Substitutions in a minibinder against a cyanobacterial pentapeptide repeat protein

Target, a pentapeptide repeat family protein from Cyanophyceae: MTQTIAQCALQGASELLSRYQRGERHFPQSCLEYAFLRGADLRGANLEGSDLHGANLRYANLRGSNLAKADLRCADLRYADLEGACLEGANLRGSLYNHSTCFPVGFDPVTAGMQPFEF

Starting binder, 91 residues: MKLVIEIAVPVIDKKSGDVKDVKQIKIEKDGGKIKIIDKDGKEVTLNDIPKSKKGYKVVYFVFADVDDEEVVDVHLKSYEDAIKLIESLLQ

Co-folded model of the target and the binder:
């Protein structure tokens, strides 16, 4: 199925996860704003340039994923595993993290404008 | 029974997309006693939860645990819905 970039964007978490379970890994420029992706297995997924603004990614497994240029503003990444993920050009301002969030080597959540949520 | 509600409220400038603020509030109810604090440990009230205002987008992340077991994990776009949820958890 061929569509424009805007028309090829995924609509919601359930379609993304269904396609991932079928073995797809390429989901660039997906429309996942406010998506409920808590606990999702997205290892190795290509989410380059995707809109994840305000998404719930608590406990998500994003190891080795491509999140380059993704909009992650205000996303909840507490307990998420981003080890090996590409975050080049991603916007993480206002996103939430805690001591259990795993980041790629050399990534500094403070410099990225992330907010610790550690009561 | 110990109820803990954690609220994070990002405030975003609609024009620039810049994150202006992220308010963080914790509510603890233990044995009928309610304590509400900000991220610095200062006592606050529910009135300190930011409301929507012109030119800004406000998102309400509401999380709740009962005896360390998660029972709520939602994000809401409406102050009224957030307050209604918080109040229903506290009753």
């Amino acid at each position: 199925m061929t569509q424009t970039i805007a028309q090829c964007a995924l609509q919601g978490a359930s379609e993304l996860l269904s396609r991932y379970q079928r073995g797809e890994r390429h989901f660039p420029q997906s429309c996942l704003e406010y998506a409920f992706l808590r606990g999702a297995d997205l290892r190795g997924a290509n989410l380059e340039g995707s809109d994840l603004h305000g998404a719930n990614l608590r406990y998500a497994n994003l190891r080795g994923s491509n999140l380059a240029k993704a909009d992650l503003r205000c996303a909840d990444l507490r307990y998420a595993d981003l080890e090996g993920a590409c975050l080049e050009g991603a916007n993480l301002r206002g996103s939430l993290y805690n001591h259990s969030t795993c980041f790629p080597v050399g990534f500094d959540p403070v410099t990225a404008g992330m907010q610790p949520f550690e009561f | 029974m110990k109820l803990v509600i954690e609220i994070a409220v990002p405030v975003i400038d609609k024009k620039s997309g810049d994150v202006k603020d992220v308010k963080q509030i914790k509510i603890e109810k233990d044995g009928g006693k309610i304590k509400i604090i900000d991220k610095d440990g200062k006592e606050v009230t529910l009135n300190d939860i930011p409301k929507s205002k012109k030119g800004y987008k406000v998102v309400y992340f509401v999380f709740a645990d009962v005896d360390d077991e998660e029972v709520v994990d939602v994000h809401l776009k409406s102050y009224e819905d957030a307050i209604k949820l918080i109040e229903s958890l506290l009753q």

The site lay in the target's loops. It included the arginines Arg38, Arg58, Arg73, Arg78 and Arg93, a region around Tyr34, His53, Cys74 and Leu96, and the C-terminal stretch from Gln115 to Phe119. The binder met it with four strands and adjoining loops. All structures and binding outcomes described here were predicted by computation, and none was measured. Each candidate was made from the running best, initially the starting binder, and compared with it.

(1) The first candidate carried His75→Tyr in the binder's fifth strand, where histidine had hydrogen-bonded to the backbone of target Tyr34 and Gly54. The substitution was predicted to be neutral for binding and was not retained. Tyrosine gave up those bonds and rested against target Tyr34, so the added ring contact may have roughly repaid the loss.

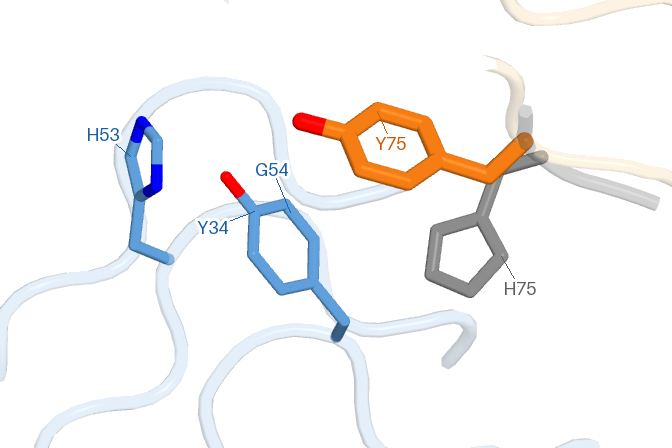
His75→Tyr near target Tyr34, His53 and Gly54, with the old side chain gray, the new one orange and target residues blue, as in all the close-ups. Each close-up shows one of several predicted models, with close polar atoms joined by dashes; the text counts only contacts that most of the models share.

(2) Gln24→Thr altered a second-strand residue that had hydrogen-bonded to the backbone of target Pro116 and lain against Phe117 and Phe119. Predicted affinity went down, and the starting binder was kept. The candidate could not be placed reliably on the target, leaving its contacts unknown. Threonine was plausibly too short to reach the backbone while also covering the rings.

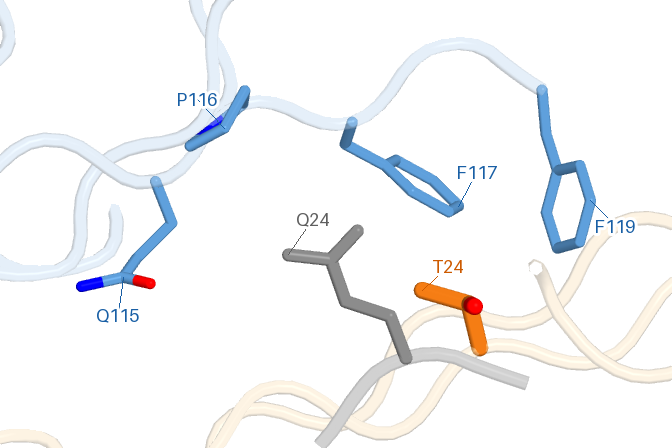
Gln24→Thr beside target Gln115, Pro116, Phe117 and Phe119.

(3) Val9→Ile + His75→Arg combined a first-strand position lacking persistent target contact with the histidine that bonded to the Tyr34 and Gly54 backbone. The computed verdict was a greatly improved binder, which became the running best. Arg75 lay along target Tyr34 and Asn56 and hydrogen-bonded to the backbone of Gly54 and Ala55, while Ile9 made no lasting contact. Elsewhere, binder Val19 gained contact with target Cys74, and binder Glu6 lost its salt bridge to Arg78. Arginine's ability to cover a ring while donating hydrogen bonds offered a plausible explanation, but neither substitution was tested alone.

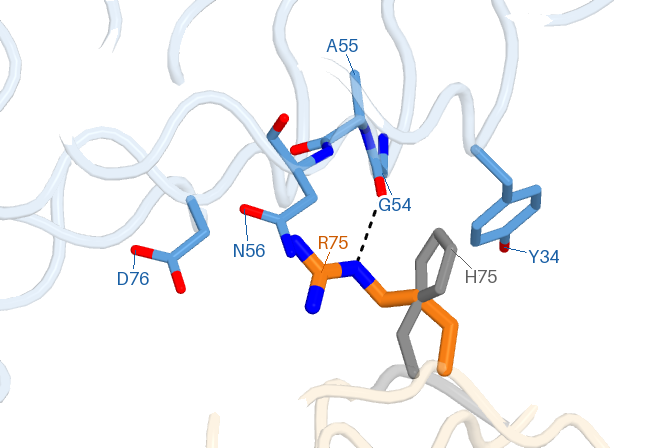
His75→Arg among target Tyr34, Gly54, Ala55, Asn56 and Asp76.

(4) In Lys39→Met + Phe63→Leu, the binder's loop lysine had only grazed target Phe119, whereas its fourth-strand phenylalanine had rested on Arg78 and Phe117. Carrying both, the binder was predicted to bind far worse than the running best, and the pair was discarded. No dependable complex emerged, and the effects of removing a charge and removing a ring could not be separated.

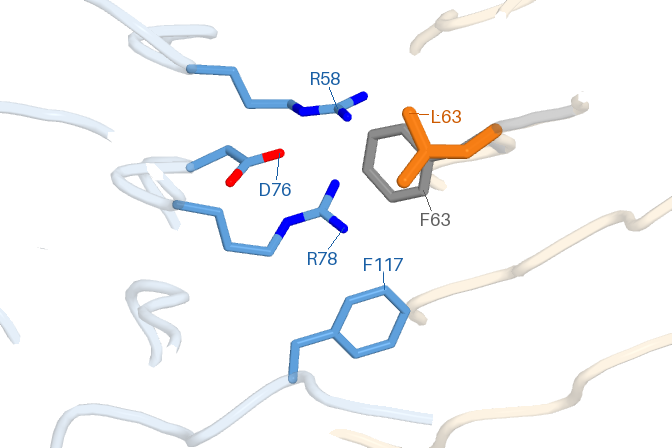
Phe63→Leu near target Arg58, Asp76, Arg78 and Phe117, with the variant laid onto the earlier design's pose.

(5) Ile12→Tyr replaced a first-strand residue that had touched target Cys74. The variant was expected to bind more tightly and became the running best. Tyrosine kept the Cys74 contact and also reached target His53, lying against it and forming a hydrogen bond. A longer aromatic side chain with a polar tip apparently suited this spot, even though binder Arg75 lost its bond to the Ala55 backbone.

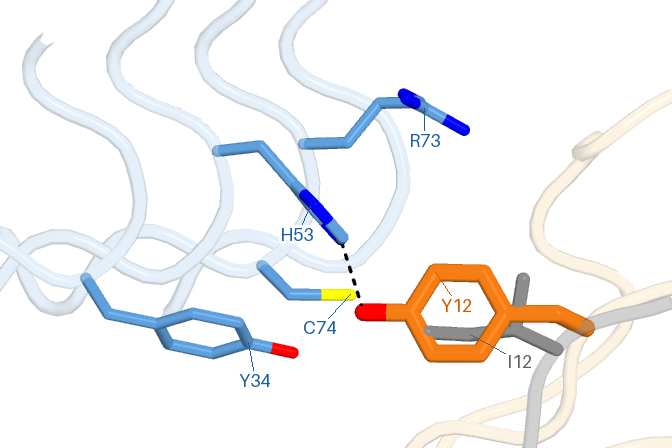
Ile12→Tyr with target Tyr34, His53, Arg73 and Cys74.

(6) Glu70→Ile removed a fifth-strand carboxylate that had formed salt bridges with target Arg38 and Arg58. The substitution was a predicted setback for binding and was dropped. Isoleucine merely brushed Arg38. Binder Phe63 moved from target Arg78 and Phe117 to Arg58, and binder Arg75 regained its bond to Ala55. These adjustments seemingly could not make up for the lost charge pairing.

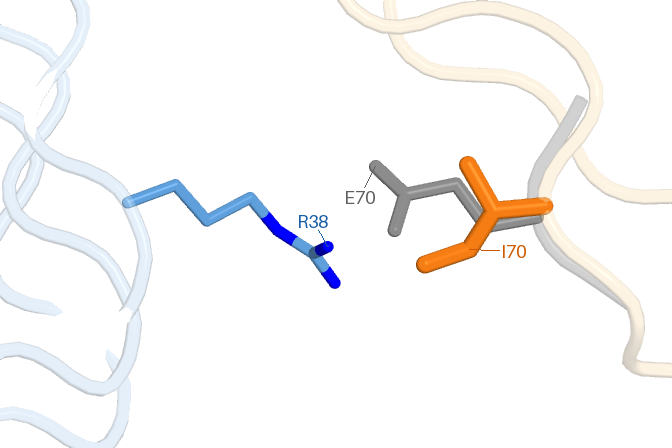
Glu70→Ile beside target Arg38, with the old binder laid onto the new pose.

(7) Lys39→Leu changed only the binder's loop lysine, which had made glancing contact with target Gln115 and Phe119. Predicted affinity fell sharply, and the lysine was kept. As in candidate 4, no trustworthy binding arrangement was found, suggesting that a hydrophobic residue here might have contributed to that result too. The lysine's faint contacts did not explain so large an effect.

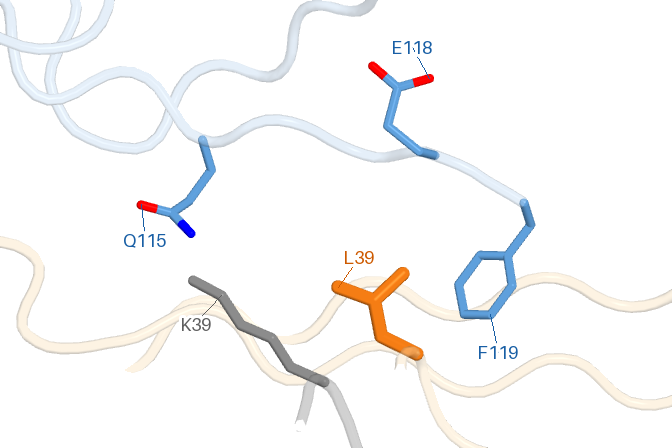
Lys39→Leu near target Gln115, Glu118 and Phe119.

(8) Ile25→Val shortened a second-strand residue that had scarcely reached target Phe119. The prediction was an improved binder, and the candidate became the running best. Valine touched Phe119 just as lightly, so the contacts offered no explanation for the gain.

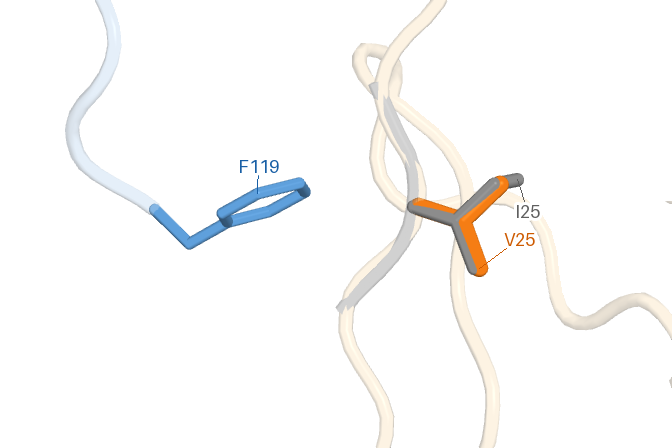
Ile25→Val near target Phe119, with the old binder laid onto the new pose.

(9) Glu6→Lys reversed a charge in the first strand. In the running best, the glutamate had again been paired with target Arg78 and had also touched Phe117 and Phe119. With lysine, the binder was predicted to bind better, and the substitution was carried forward. Lys6 gave up the salt bridge, stayed against both rings and hydrogen-bonded to the backbone of Phe119. Its long aliphatic stem and terminal amine probably matched the end of the target chain well enough to outweigh the lost ion pair.

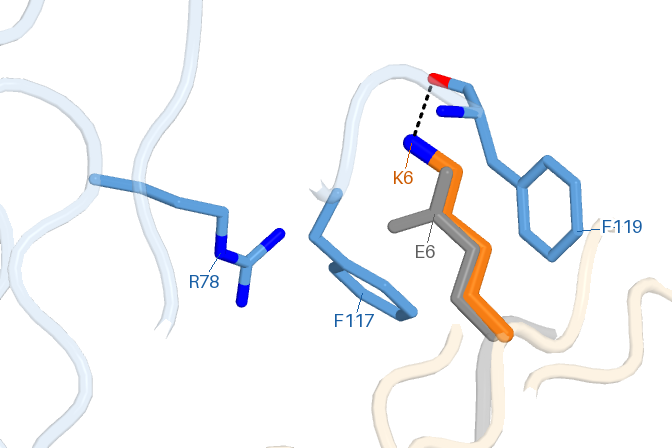
Glu6→Lys with target Arg78, Phe117 and Phe119.

(10) Phe61→Asn replaced a fourth-strand ring that had lain against target Tyr34 and Cys74. This variant was expected to bind more weakly and was set aside. Asparagine held no persistent contact, and binder Arg75 came away from target Asn56. The small polar side chain presumably left empty the space that the ring had filled.

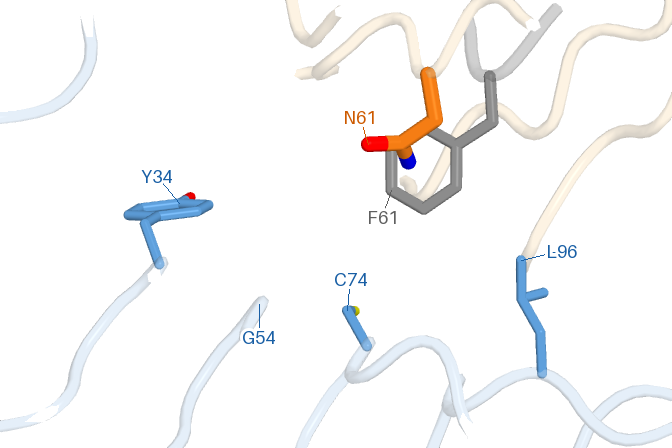
Phe61→Asn among target Tyr34, Gly54, Cys74 and Leu96.

(11) Phe63→Asp + Ser88→Glu altered the binder ring that had contacted target Arg78, Leu96 and Phe117, together with a helix serine that had no regular target contact. The pair was neutral for predicted binding and was not retained. Asp63 formed salt bridges with target Arg58 and Arg78, Glu88 remained out of steady contact, and binder Val19 lost touch with Arg93. Charge pairing may have compensated for the lost nonpolar contact, although a contribution from Glu88 could not be excluded.

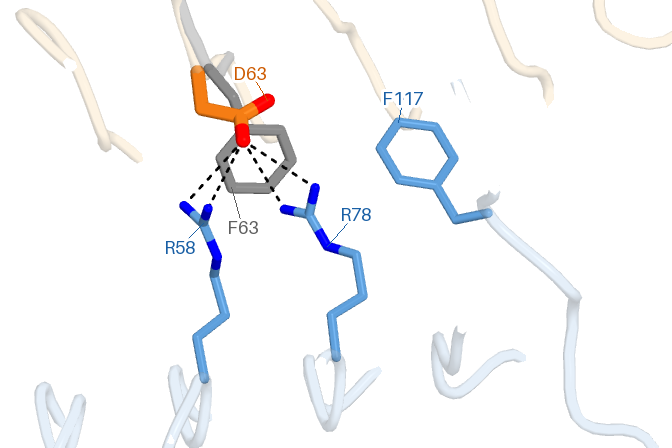
Phe63→Asp near target Arg58, Arg78 and Phe117, with the old binder laid onto the new pose.

(12) Glu70→Ile was tried again, now in a binder containing Val25 and Lys6, where the glutamate still bridged target Arg38 and Arg58. Predicted affinity went down once more, and Glu70 stayed. Isoleucine only skimmed the arginines. No other contact changes were seen this time, which pointed more directly to the missing salt bridges as the cause.

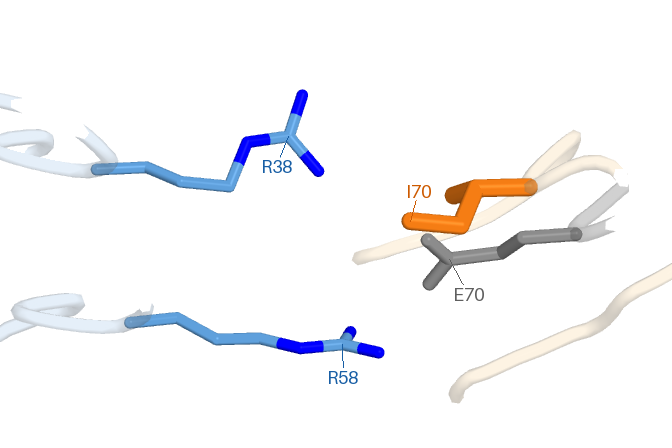
Glu70→Ile beside target Arg38 and Arg58.

(13) Glu70→Gly removed the same side chain entirely, and with it the pairing to target Arg38 and Arg58. The modelled result was an impaired binder, which was not kept. Glycine made no sustained contact, and binder Asp73 also lost its salt bridge to Arg38. Since both a bulky and a minimal uncharged residue had fared worse, negative charge was the likeliest requirement here.

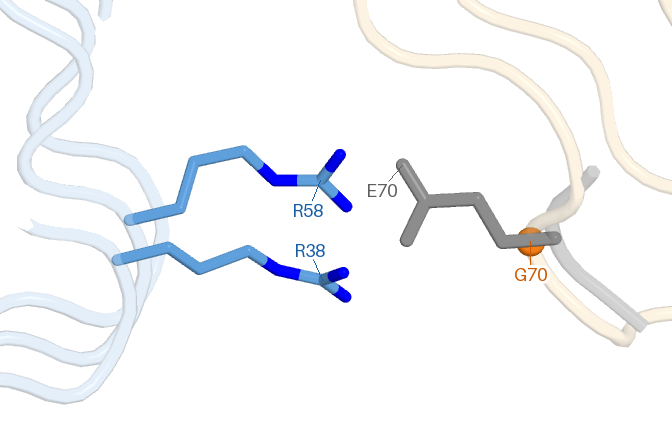
Glu70→Gly beside target Arg38 and Arg58.

(14) Pro10→Val + Val19→Glu changed a first-strand proline that had touched target Cys74 and a loop valine that had nestled against Arg73, Cys74 and Arg93. The binder was predicted to bind far worse than the running best, and both substitutions were rejected. It shifted on the target, with Val10 now meeting Gly94 and Gln115 and Glu19 finding no stable partner despite its charge. Binder Tyr12 lost target His53, and binder Ala8 lost Leu96. New contacts from binder Val59, Phe61 and Arg75, to Cys74, Leu96 and Gly54 respectively, apparently did not compensate. The close nonpolar fit around Cys74 may have held the binder in position, but neither substitution could be singled out.

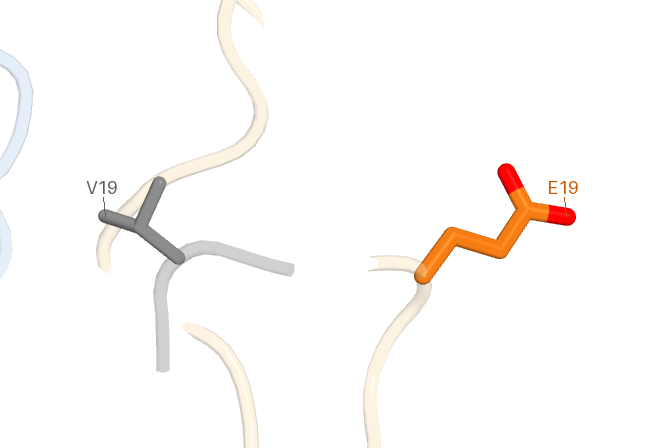
Val19→Glu, with the old binder laid onto the new pose and no target residue close enough to be drawn.

(15) Phe63→Asp was next made alone, again removing the ring from target Arg78, Leu96 and Phe117. The variant was expected to bind about as tightly as the running best, which kept Phe63. Aspartate lay against target Arg58 and formed salt bridges with it and Arg78, but also came close to the like-charged Asp76. Binder Val19 again lost Arg93. The new ion pairs seemed to balance this repulsion and the lost contacts, and the resemblance to candidate 11 implied that Ser88→Glu had mattered little.

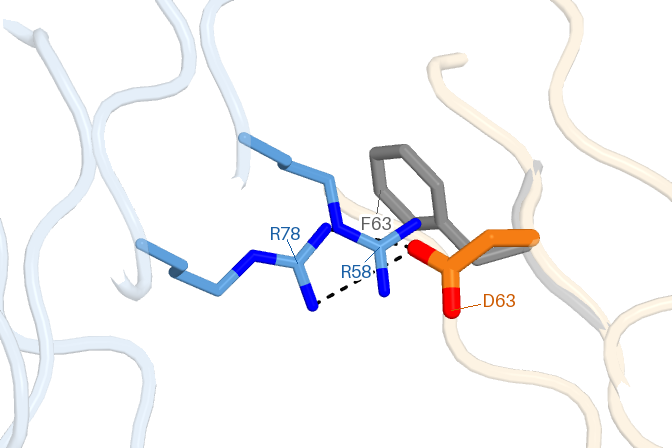
Phe63→Asp near target Arg58 and Arg78, with the old binder laid onto the new pose.

(16) Val25→Ile restored the original residue where valine had been in marginal contact with target Phe119. The reversal was predicted to be neutral for binding, and Val25 remained. Isoleucine made the same faint contact. The advantage seen in candidate 8 was therefore uncertain, or perhaps depended on a background without Lys6.

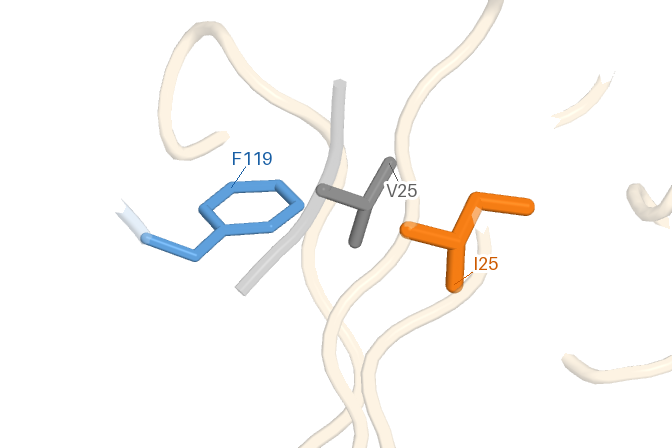
Val25→Ile near target Phe119.

The best design overall was candidate 9, carrying Glu6→Lys + Val9→Ile + Ile12→Tyr + Ile25→Val + His75→Arg. It was predicted to bind far better than the starting binder, with a confidently modelled interface.

Final binder: MKLVIKIAIPVYDKKSGDVKDVKQVKIEKDGGKIKIIDKDGKEVTLNDIPKSKKGYKVVYFVFADVDDEEVVDVRLKSYEDAIKLIESLLQ

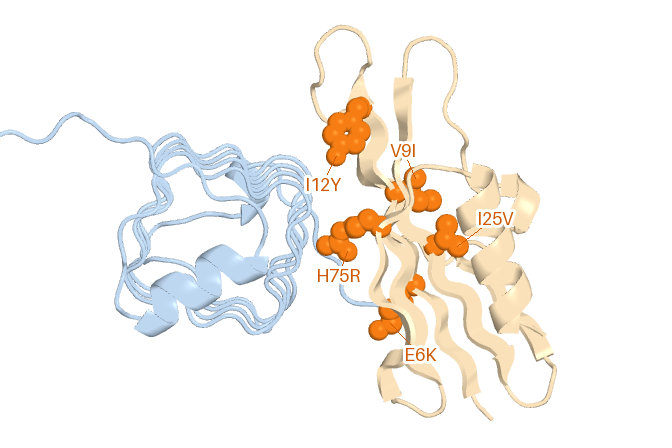
The whole final complex, with the target pale blue, the binder pale orange and side chains that differ from the start as orange spheres.

Taken together, the predictions favored acidic side chains opposite target Arg38 and Arg58, supplied by binder Glu70 and the unaltered Asp73. Around target Tyr34, His53 and Cys74 they favored large side chains: phenylalanine at binder position 61, tyrosine at 12 for its added hydrogen bond, and probably arginine at 75, which was tested only alongside Ile9. At the target's C-terminus they favored long side chains that could cover Phe117 and Phe119 while bonding to the backbone, as binder Lys6 and Gln24 did. Position 63 accepted either a ring or an aspartate that paired with the arginines, and position 25 showed no firm preference between valine and isoleucine.

The predictions argued against removing the charge at binder position 70, shortening Gln24, putting a small polar residue at 61, replacing Lys39 with a hydrophobic residue, or exchanging Pro10 and Val19 together for valine and glutamate. Although the site was rich in arginine, they favored acidic residues only at particular positions, and both basic residues introduced along the way remained in the best design.